Designing a minibinder for a cyclic nucleotide-binding domain-containing protein

This site is a largely helical surface where aliphatic and aromatic side chains lie among charged and polar ones. A binder must cover the greasy parts without stranding a charge or crowding its own helices. The target is a cyclic nucleotide-binding domain-containing protein from Alphaproteobacteria, and the binder has 63 residues.

Target sequence: MKLPLPVDQFIRHQPRLVISQGLPVISAGIATDQAYYLMSGKAKDISASRVKKAFDAGDMISFVAFLALDSYATDVIAKTRCEVLAIPRHVIEDQWGSEDIASWVFACSMASDVVKKQNPTMVDYVK

Starting binder: MSIKEELKIQDKMARKFLRALYVEENGEDAKNDPEAKKFIDEIVAEHMPKFEERLKEREKKAQ

In silico complex, binder last:
Amino acid sequence: MKLPLPVDQFIRHQPRLVISQGLPVISAGIATDQAYYLMSGKAKDISASRVKKAFDAGDMISFVAFLALDSYATDVIAKTRCEVLAIPRHVIEDQWGSEDIASWVFACSMASDVVKKQNPTMVDYVK
Amino acid sequence: MSIKEELKIQDKMARKFLRALYVEENGEDAKNDPEAKKFIDEIVAEHMPKFEERLKEREKKAQ
């Protein structure tokens, strides 16, 4: 998912990860303390019960889960060699809140409703 | 800008954002899902009155 914010303003100082093809970019159960931005390569969400999701360079990976859940719910696997930025939650919140704090609160609430309505079994993990 | 104009802008932004969230959760094939409109309408109807209340409270404090 593309962020509605200028990415260049906050990605320059974030930790960069290099993930080999076939290895996890995100493992299910990992806390949503960091958002993951795909700098290069391709990644895919592997879910036994859901439509496969694909990510390309410029996407935030599983951003709905970052907004809505306290832990990532699915594995995301590097389809090719990937370079990924791990962005701390507070960096995103601060950049988002610099425009309007109500927009961040509503973004998180709307994402929570999307997850709850599409995945009733995940209600206990919704923030 | 008036509260009415802010509400129109926020409604448009919320619907655009909700569609992106819906596609992210349901996959790329969901871009043309006719049920997406019903889903988004329901969420907007729940959240926009709360946003309007916050704008009115902000305006009162500014007076």

All structures here are models, and every verdict on binding is a prediction drawn from scoring them, not a measurement. Each trial edits the binder and is compared with the template, the best design up to that point.

Trial 1. What happens when E24->V, E25->K and N26->T in helix 1 accompany E46->Q in helix 3? Result: Predicted binding is weaker, and the template stays. In the template, E24 hydrogen-bonds to target K53 and S62, E25 forms salt bridges with target R50 and K53, N26 touches target Q118, and E46 sits near the like-charged target D113. The variant cannot be placed reliably. Removing acids beside basic residues may hurt, but no edit is isolated.

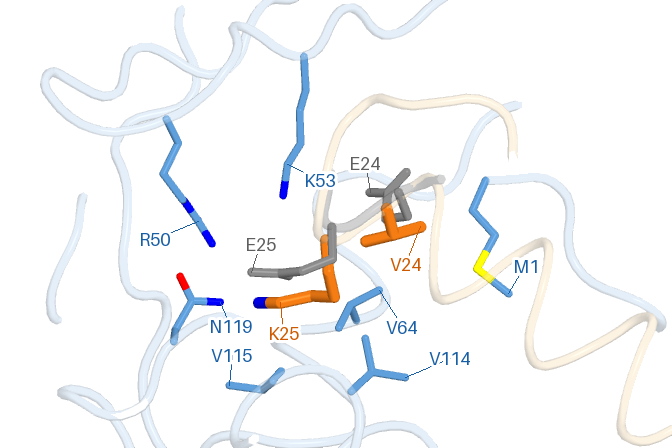
E25->K and E24->V, laid onto the earlier pose near target R50, K53 and V64, with old side chains gray, new ones orange and target residues blue. Dashes in these pictures mark polar contacts in a single prediction; the text follows the consensus of the predictions, so the two can differ.

Trial 2. What does E24->D do in helix 1? Result: Predicted binding is about the same, so the template stands. The shorter acid gives up hydrogen bonds to target K53 and the S62 backbone, but forms a salt bridge with K53, touches target M1 and still meets V64. The exchanges seem to balance.

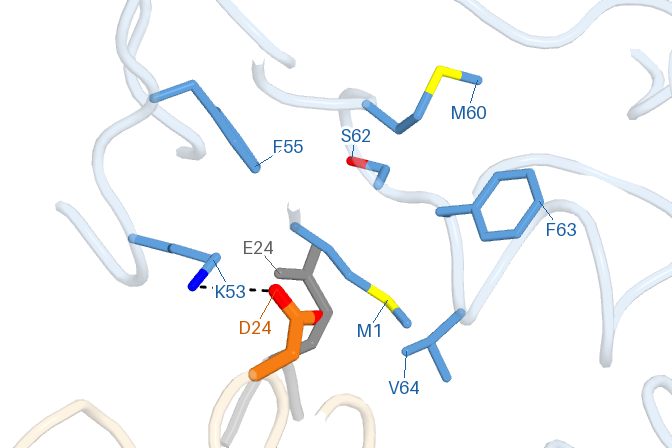
E24->D near target M1, K53, S62 and V64.

Trial 3. How does E42->D in helix 3 fare? Result: The calculation shows no real preference, and the edit is not kept. Either acid only grazes target K117, so side-chain length probably matters little here.

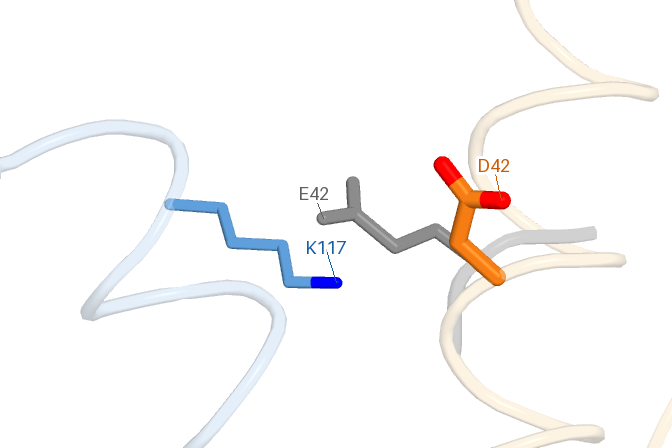
E42->D beside target K117.

Trial 4. What follows from L18->F in helix 1? Result: The edit is computed to be unfavorable and is dropped. L18 rests against target M110, whereas the variant has no dependable modeled position. A rigid ring may not fit where the leucine does.

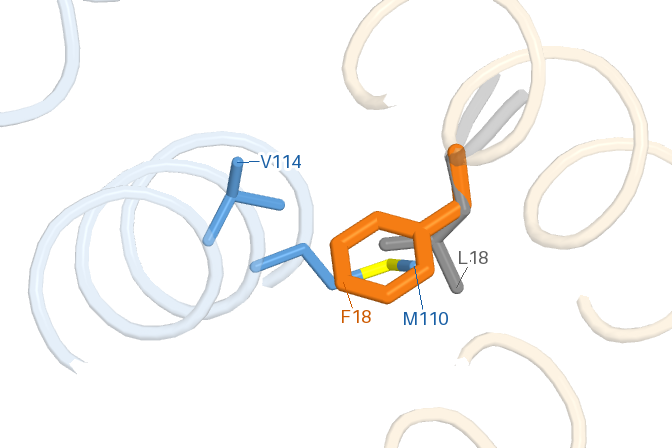
L18->F near target M110 and V114.

Trial 5. What is the effect of F39->M in helix 3? Result: A large predicted gain makes this the template. Methionine meets the same target residues as phenylalanine: V114, K117 and Q118. Elsewhere, binder Q10 reaches target D100 and I101, and binder A14 moves from target M110 to I101. The flexible chain may let the helices settle better, though the local contacts do not explain so large a gain.

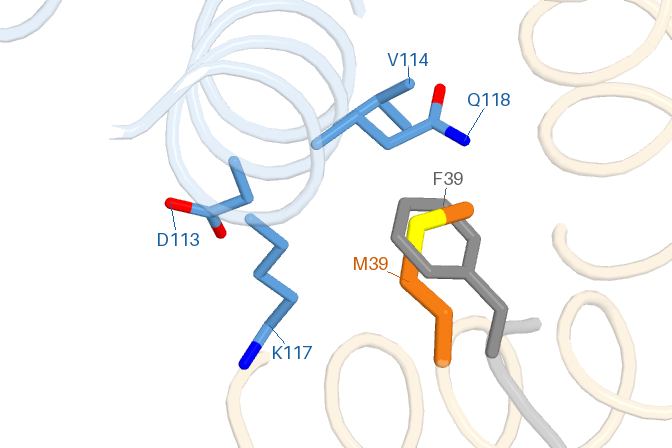
F39->M near target V114, K117 and Q118.

Trial 6. How does E25->L in helix 1 compare? Result: It is inferior by the score and is set aside. Leucine reaches target V114, V115 and M122, but loses the glutamate's salt bridge to target K53 and its contact with V64. Binder N26 also loses its hydrogen bond to target Q118. In this template, the new nonpolar contacts apparently do not repay those losses.

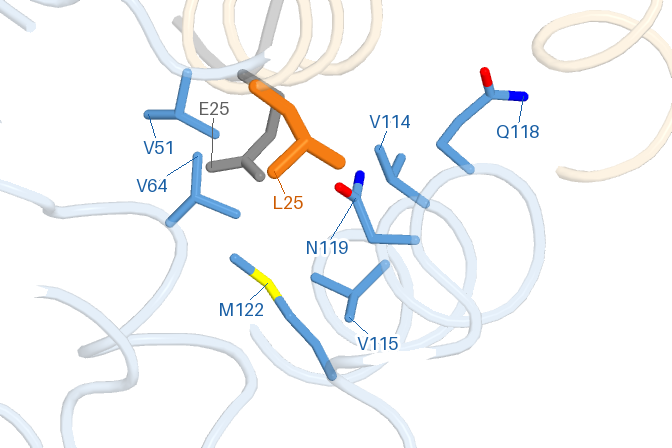
E25->L near target V64, V114, V115 and M122.

Trial 7. What comes of I43->L in helix 3? Result: Predicted binding is much weaker, so isoleucine stays. I43 touches target M110, D113, V114 and K117, while leucine keeps only the charged pair. Binder Q10 also loses target D100 and I101. Since the side chains are isomers, the position of the branch probably decides whether the nonpolar surface is reached.

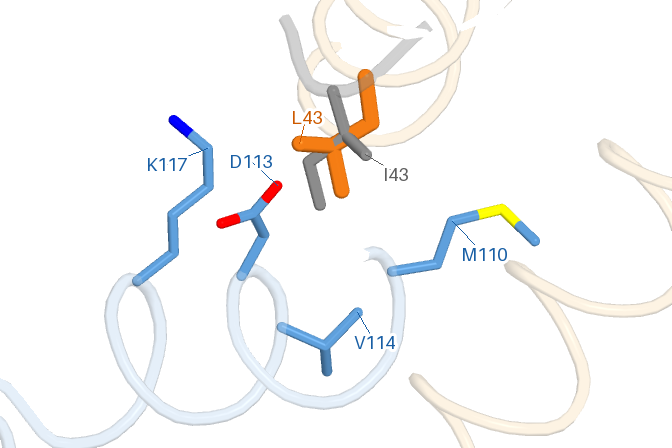
I43->L near target M110, D113, V114 and K117.

Trial 8. What do S2->T in a loop, A14->W and N26->Q in helix 1, and R54->N in helix 3 do together? Result: The calculation favors the set, which becomes the template. A14 touches only target I101, whereas tryptophan spreads over target S103, F106, A107 and M110. Position 54 trades a hydrogen bond to the target S98 backbone for one to D100, which also forms a salt bridge with binder R58. Q26 touches target Q118 without the earlier hydrogen bond, and position 2 stays off the interface. Burying the indole plausibly helps, but no edit can take sole credit.

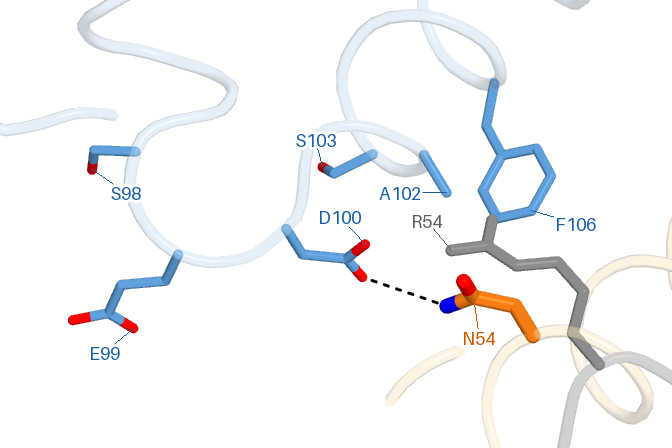
R54->N near target S98, D100 and F106.

Trial 9. What does Y22->F change in helix 1? Result: Predicted binding is stronger, and the edit joins the template. Tyrosine touches target Q118, and phenylalanine adds target V114, while binder M39 loses both. Without its hydroxyl, the ring may sit more comfortably against the valine.

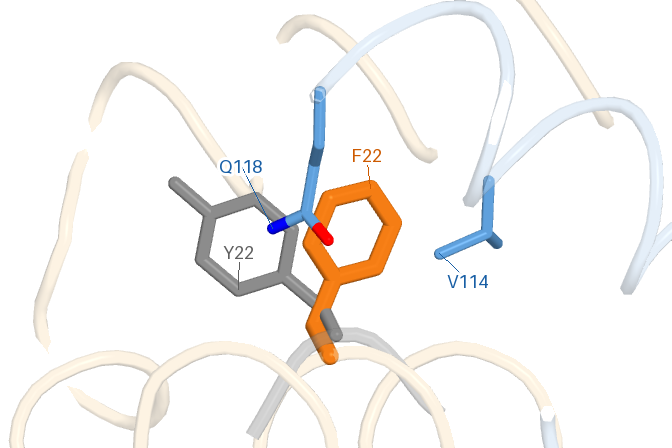
Y22->F beside target V114 and Q118.

Trial 10. How do L21->Y and E25->D in helix 1 fare with R58->F in helix 3? Result: They bring a large predicted loss and are discarded. Y21 hydrogen-bonds to target Q118 but loses the leucine's contacts with target M1 and A111. D25 gains a salt bridge to target K53, while F58 forfeits the one to target D100. The binder shifts, and its L18 leaves target M110. Crowding at position 21 and the lost charge pair are both possible causes.

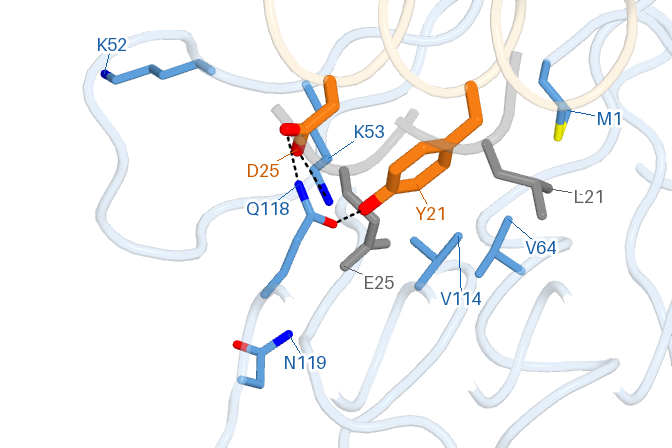
L21->Y and E25->D near target M1, K53, V114 and Q118.

Trial 11. What happens with M13->F in helix 1? Result: The calculation disfavors it, and the template is unchanged. M13 has no lasting target contact, and the ring finds target P4. However, binder F51 loses target M110, and binder N54 loses its hydrogen bond to target D100. The new contact may come at the expense of seating helix 3.

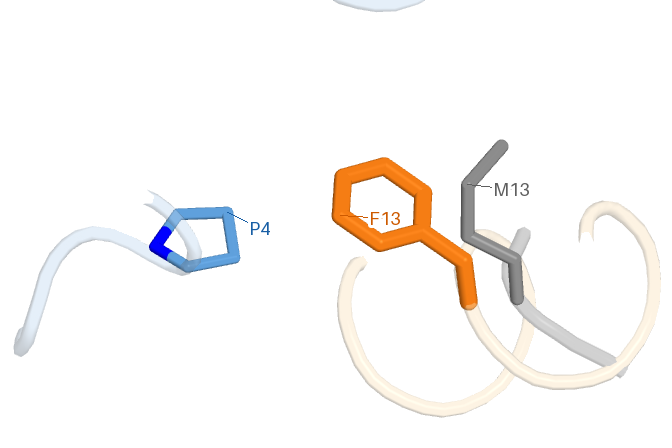
M13->F beside target P4.

Trial 12. What does E59->H do late in helix 3? Result: Predicted binding is essentially level, and the edit is left out. Neither side chain holds a contact with the target, which probably explains the indifference.

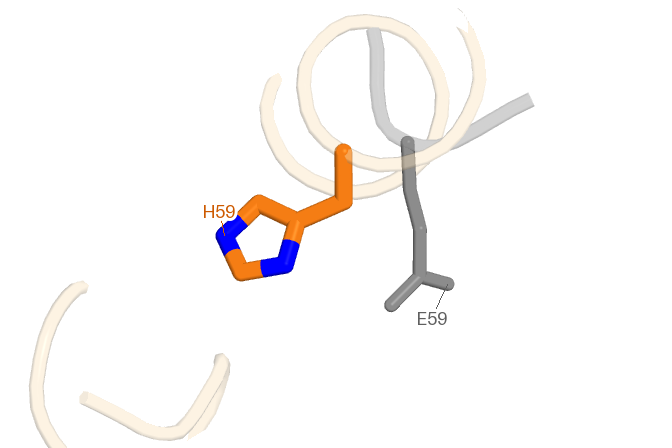
E59->H, with no target residue close enough to draw.

Trial 13. How does E24->Y in helix 1 turn out? Result: It is far inferior by the score, so glutamate remains. E24 hydrogen-bonds to the backbone of target M1 and S62 and touches V64. The tyrosine variant yields no trustworthy arrangement. Given that aspartate is tolerated, this spot seems to suit a carboxylate better than a bulky ring.

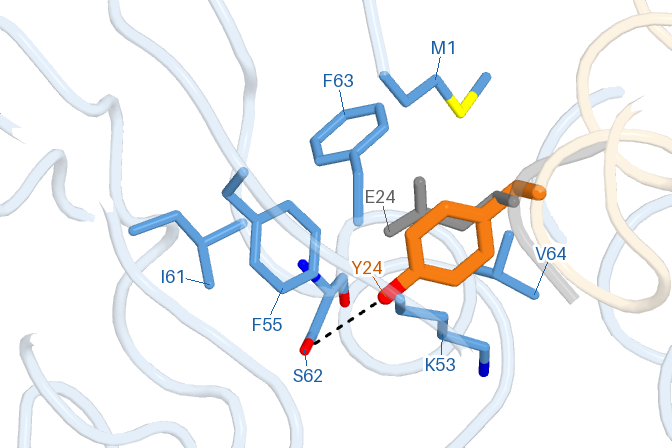
E24->Y near target M1, S62, F63 and V64.

Trial 14. What is the effect of E25->K alone in helix 1? Result: Predicted binding falls sharply, and the template holds. Lysine touches target V64 and Q118, just as glutamate does, but binder Q26 loses Q118 and binder N54 loses its bond to target D100. Repulsion from the basic target loop carrying R50 and K53 is a reasonable inference.

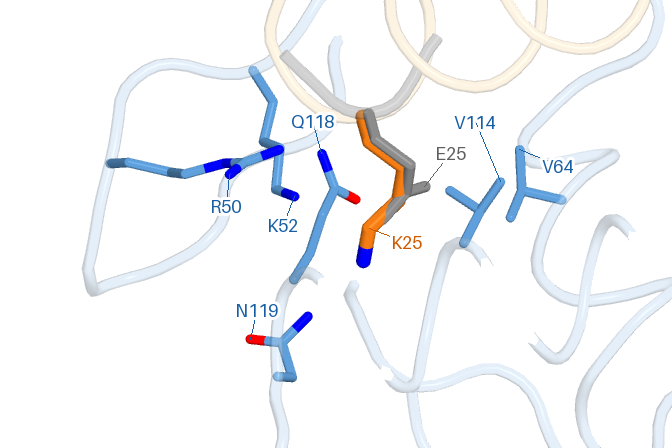
E25->K near target R50, K52, V64 and Q118.

Trial 15. What do L21->A and E25->L in helix 1 do alongside F51->V in helix 3? Result: The combination is computed to be favorable and becomes the template. A21 keeps target V114 but releases M1, V64 and A111. L25 retains target V64 and Q118 and adds V114 and V115. V51 keeps target F106 and gives up M110. E25->L alone is unfavorable in trial 6, so context matters. The smaller residue one turn away may make room, and this template has no salt bridge at 25 to lose, but neither explanation is tested separately.

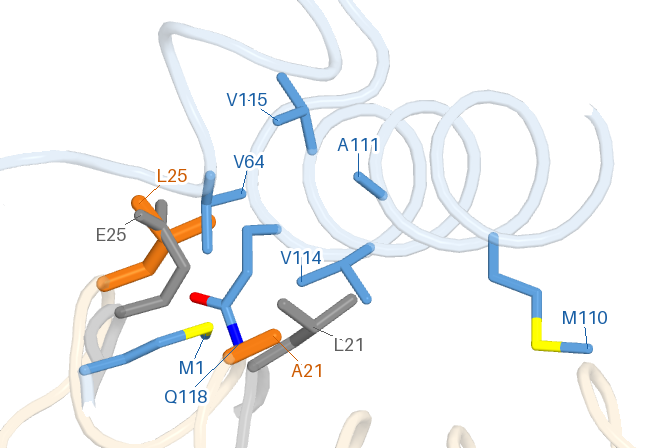
E25->L and L21->A near target V64, V114, V115 and Q118.

Trial 16. What follows from W14->A and A20->G in helix 1 with N54->A in helix 3? Result: The set is strongly disfavored by the calculation and is not adopted. A14 keeps target M110 but loses the tryptophan's contacts with W96, F106 and A107. G20 only brushes target M1, which alanine rests against, and A54 loses the hydrogen bond to target D100. Uncovering the aromatic patch is a likely cost, although the other edits may contribute.

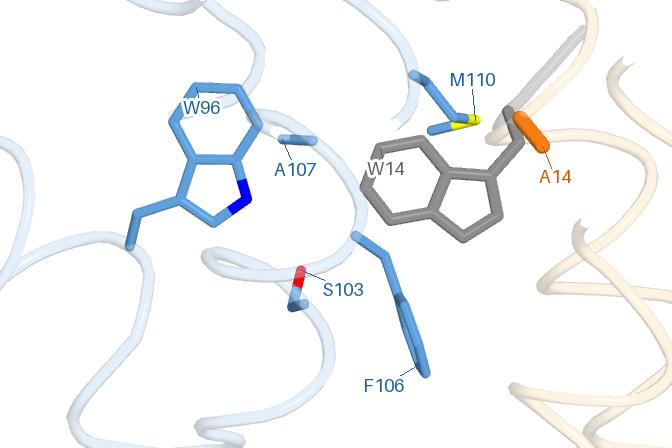
W14->A near target W96, F106, A107 and M110.

Trial 17. How do F17->V, A21->G and L25->D in helix 1 compare? Result: The predicted loss is large, and the template stays. In the template, F17 covers target M1, L67 and W96, A21 meets target V114, and L25 spans target V64, V114, V115 and Q118. The variant has no convincing placement. All these edits remove nonpolar surface, and glycine may loosen the helix, but their shares are unknown.

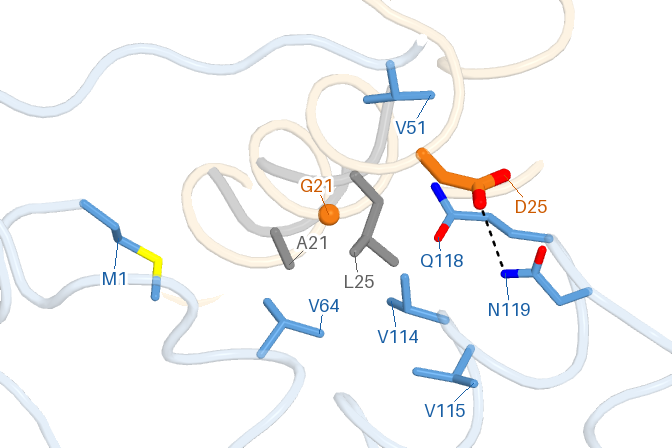
L25->D and A21->G near target V64, V114 and V115.

The best design comes from trial 15 and carries S2->T, A14->W, L21->A, Y22->F, E25->L, N26->Q, F39->M, F51->V and R54->N. Its modeled interface is confident, and its predicted binding is far stronger than that of the starting binder.

Final binder: MTIKEELKIQDKMWRKFLRAAFVELQGEDAKNDPEAKKMIDEIVAEHMPKVEENLKEREKKAQ

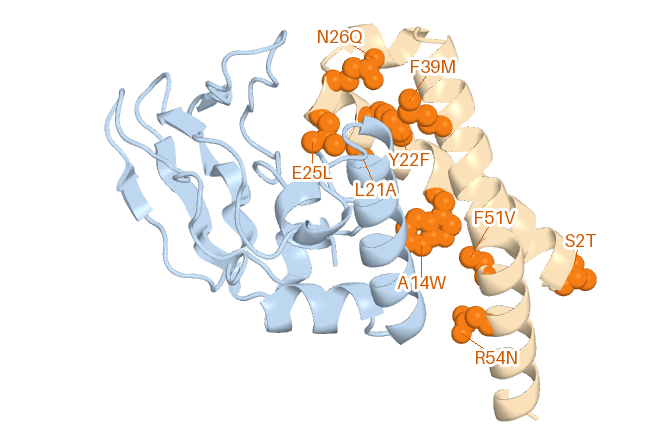
The final complex, with the target pale blue, the binder pale orange and side chains that differ from the start as orange spheres.

The predictions favor a nonpolar face built from binder helices 1 and 3. Aromatic binder W14 and F17 cover the region around target L67, W96 and F106, while binder L18 and I43 meet target M110. Near target V114, the calculation prefers phenylalanine at binder position 22 and a small residue at 21 combined with leucine at 25. Flexible methionine at 39 adjoins target K117. Support for positions 14, 17, 21 and the leucine at 25 comes only from combined edits.

At the edges, the models favor an acid at binder position 24 near the target S62 loop, and the best design sets binder N54 and R58 against target D100. The conservative edit at 42 and the edit at 59 make little predicted difference. The predictions argue against rings at binder positions 13, 18 and 24, lysine at 25, leucine at 43, and stripping several side chains from the nonpolar face at once.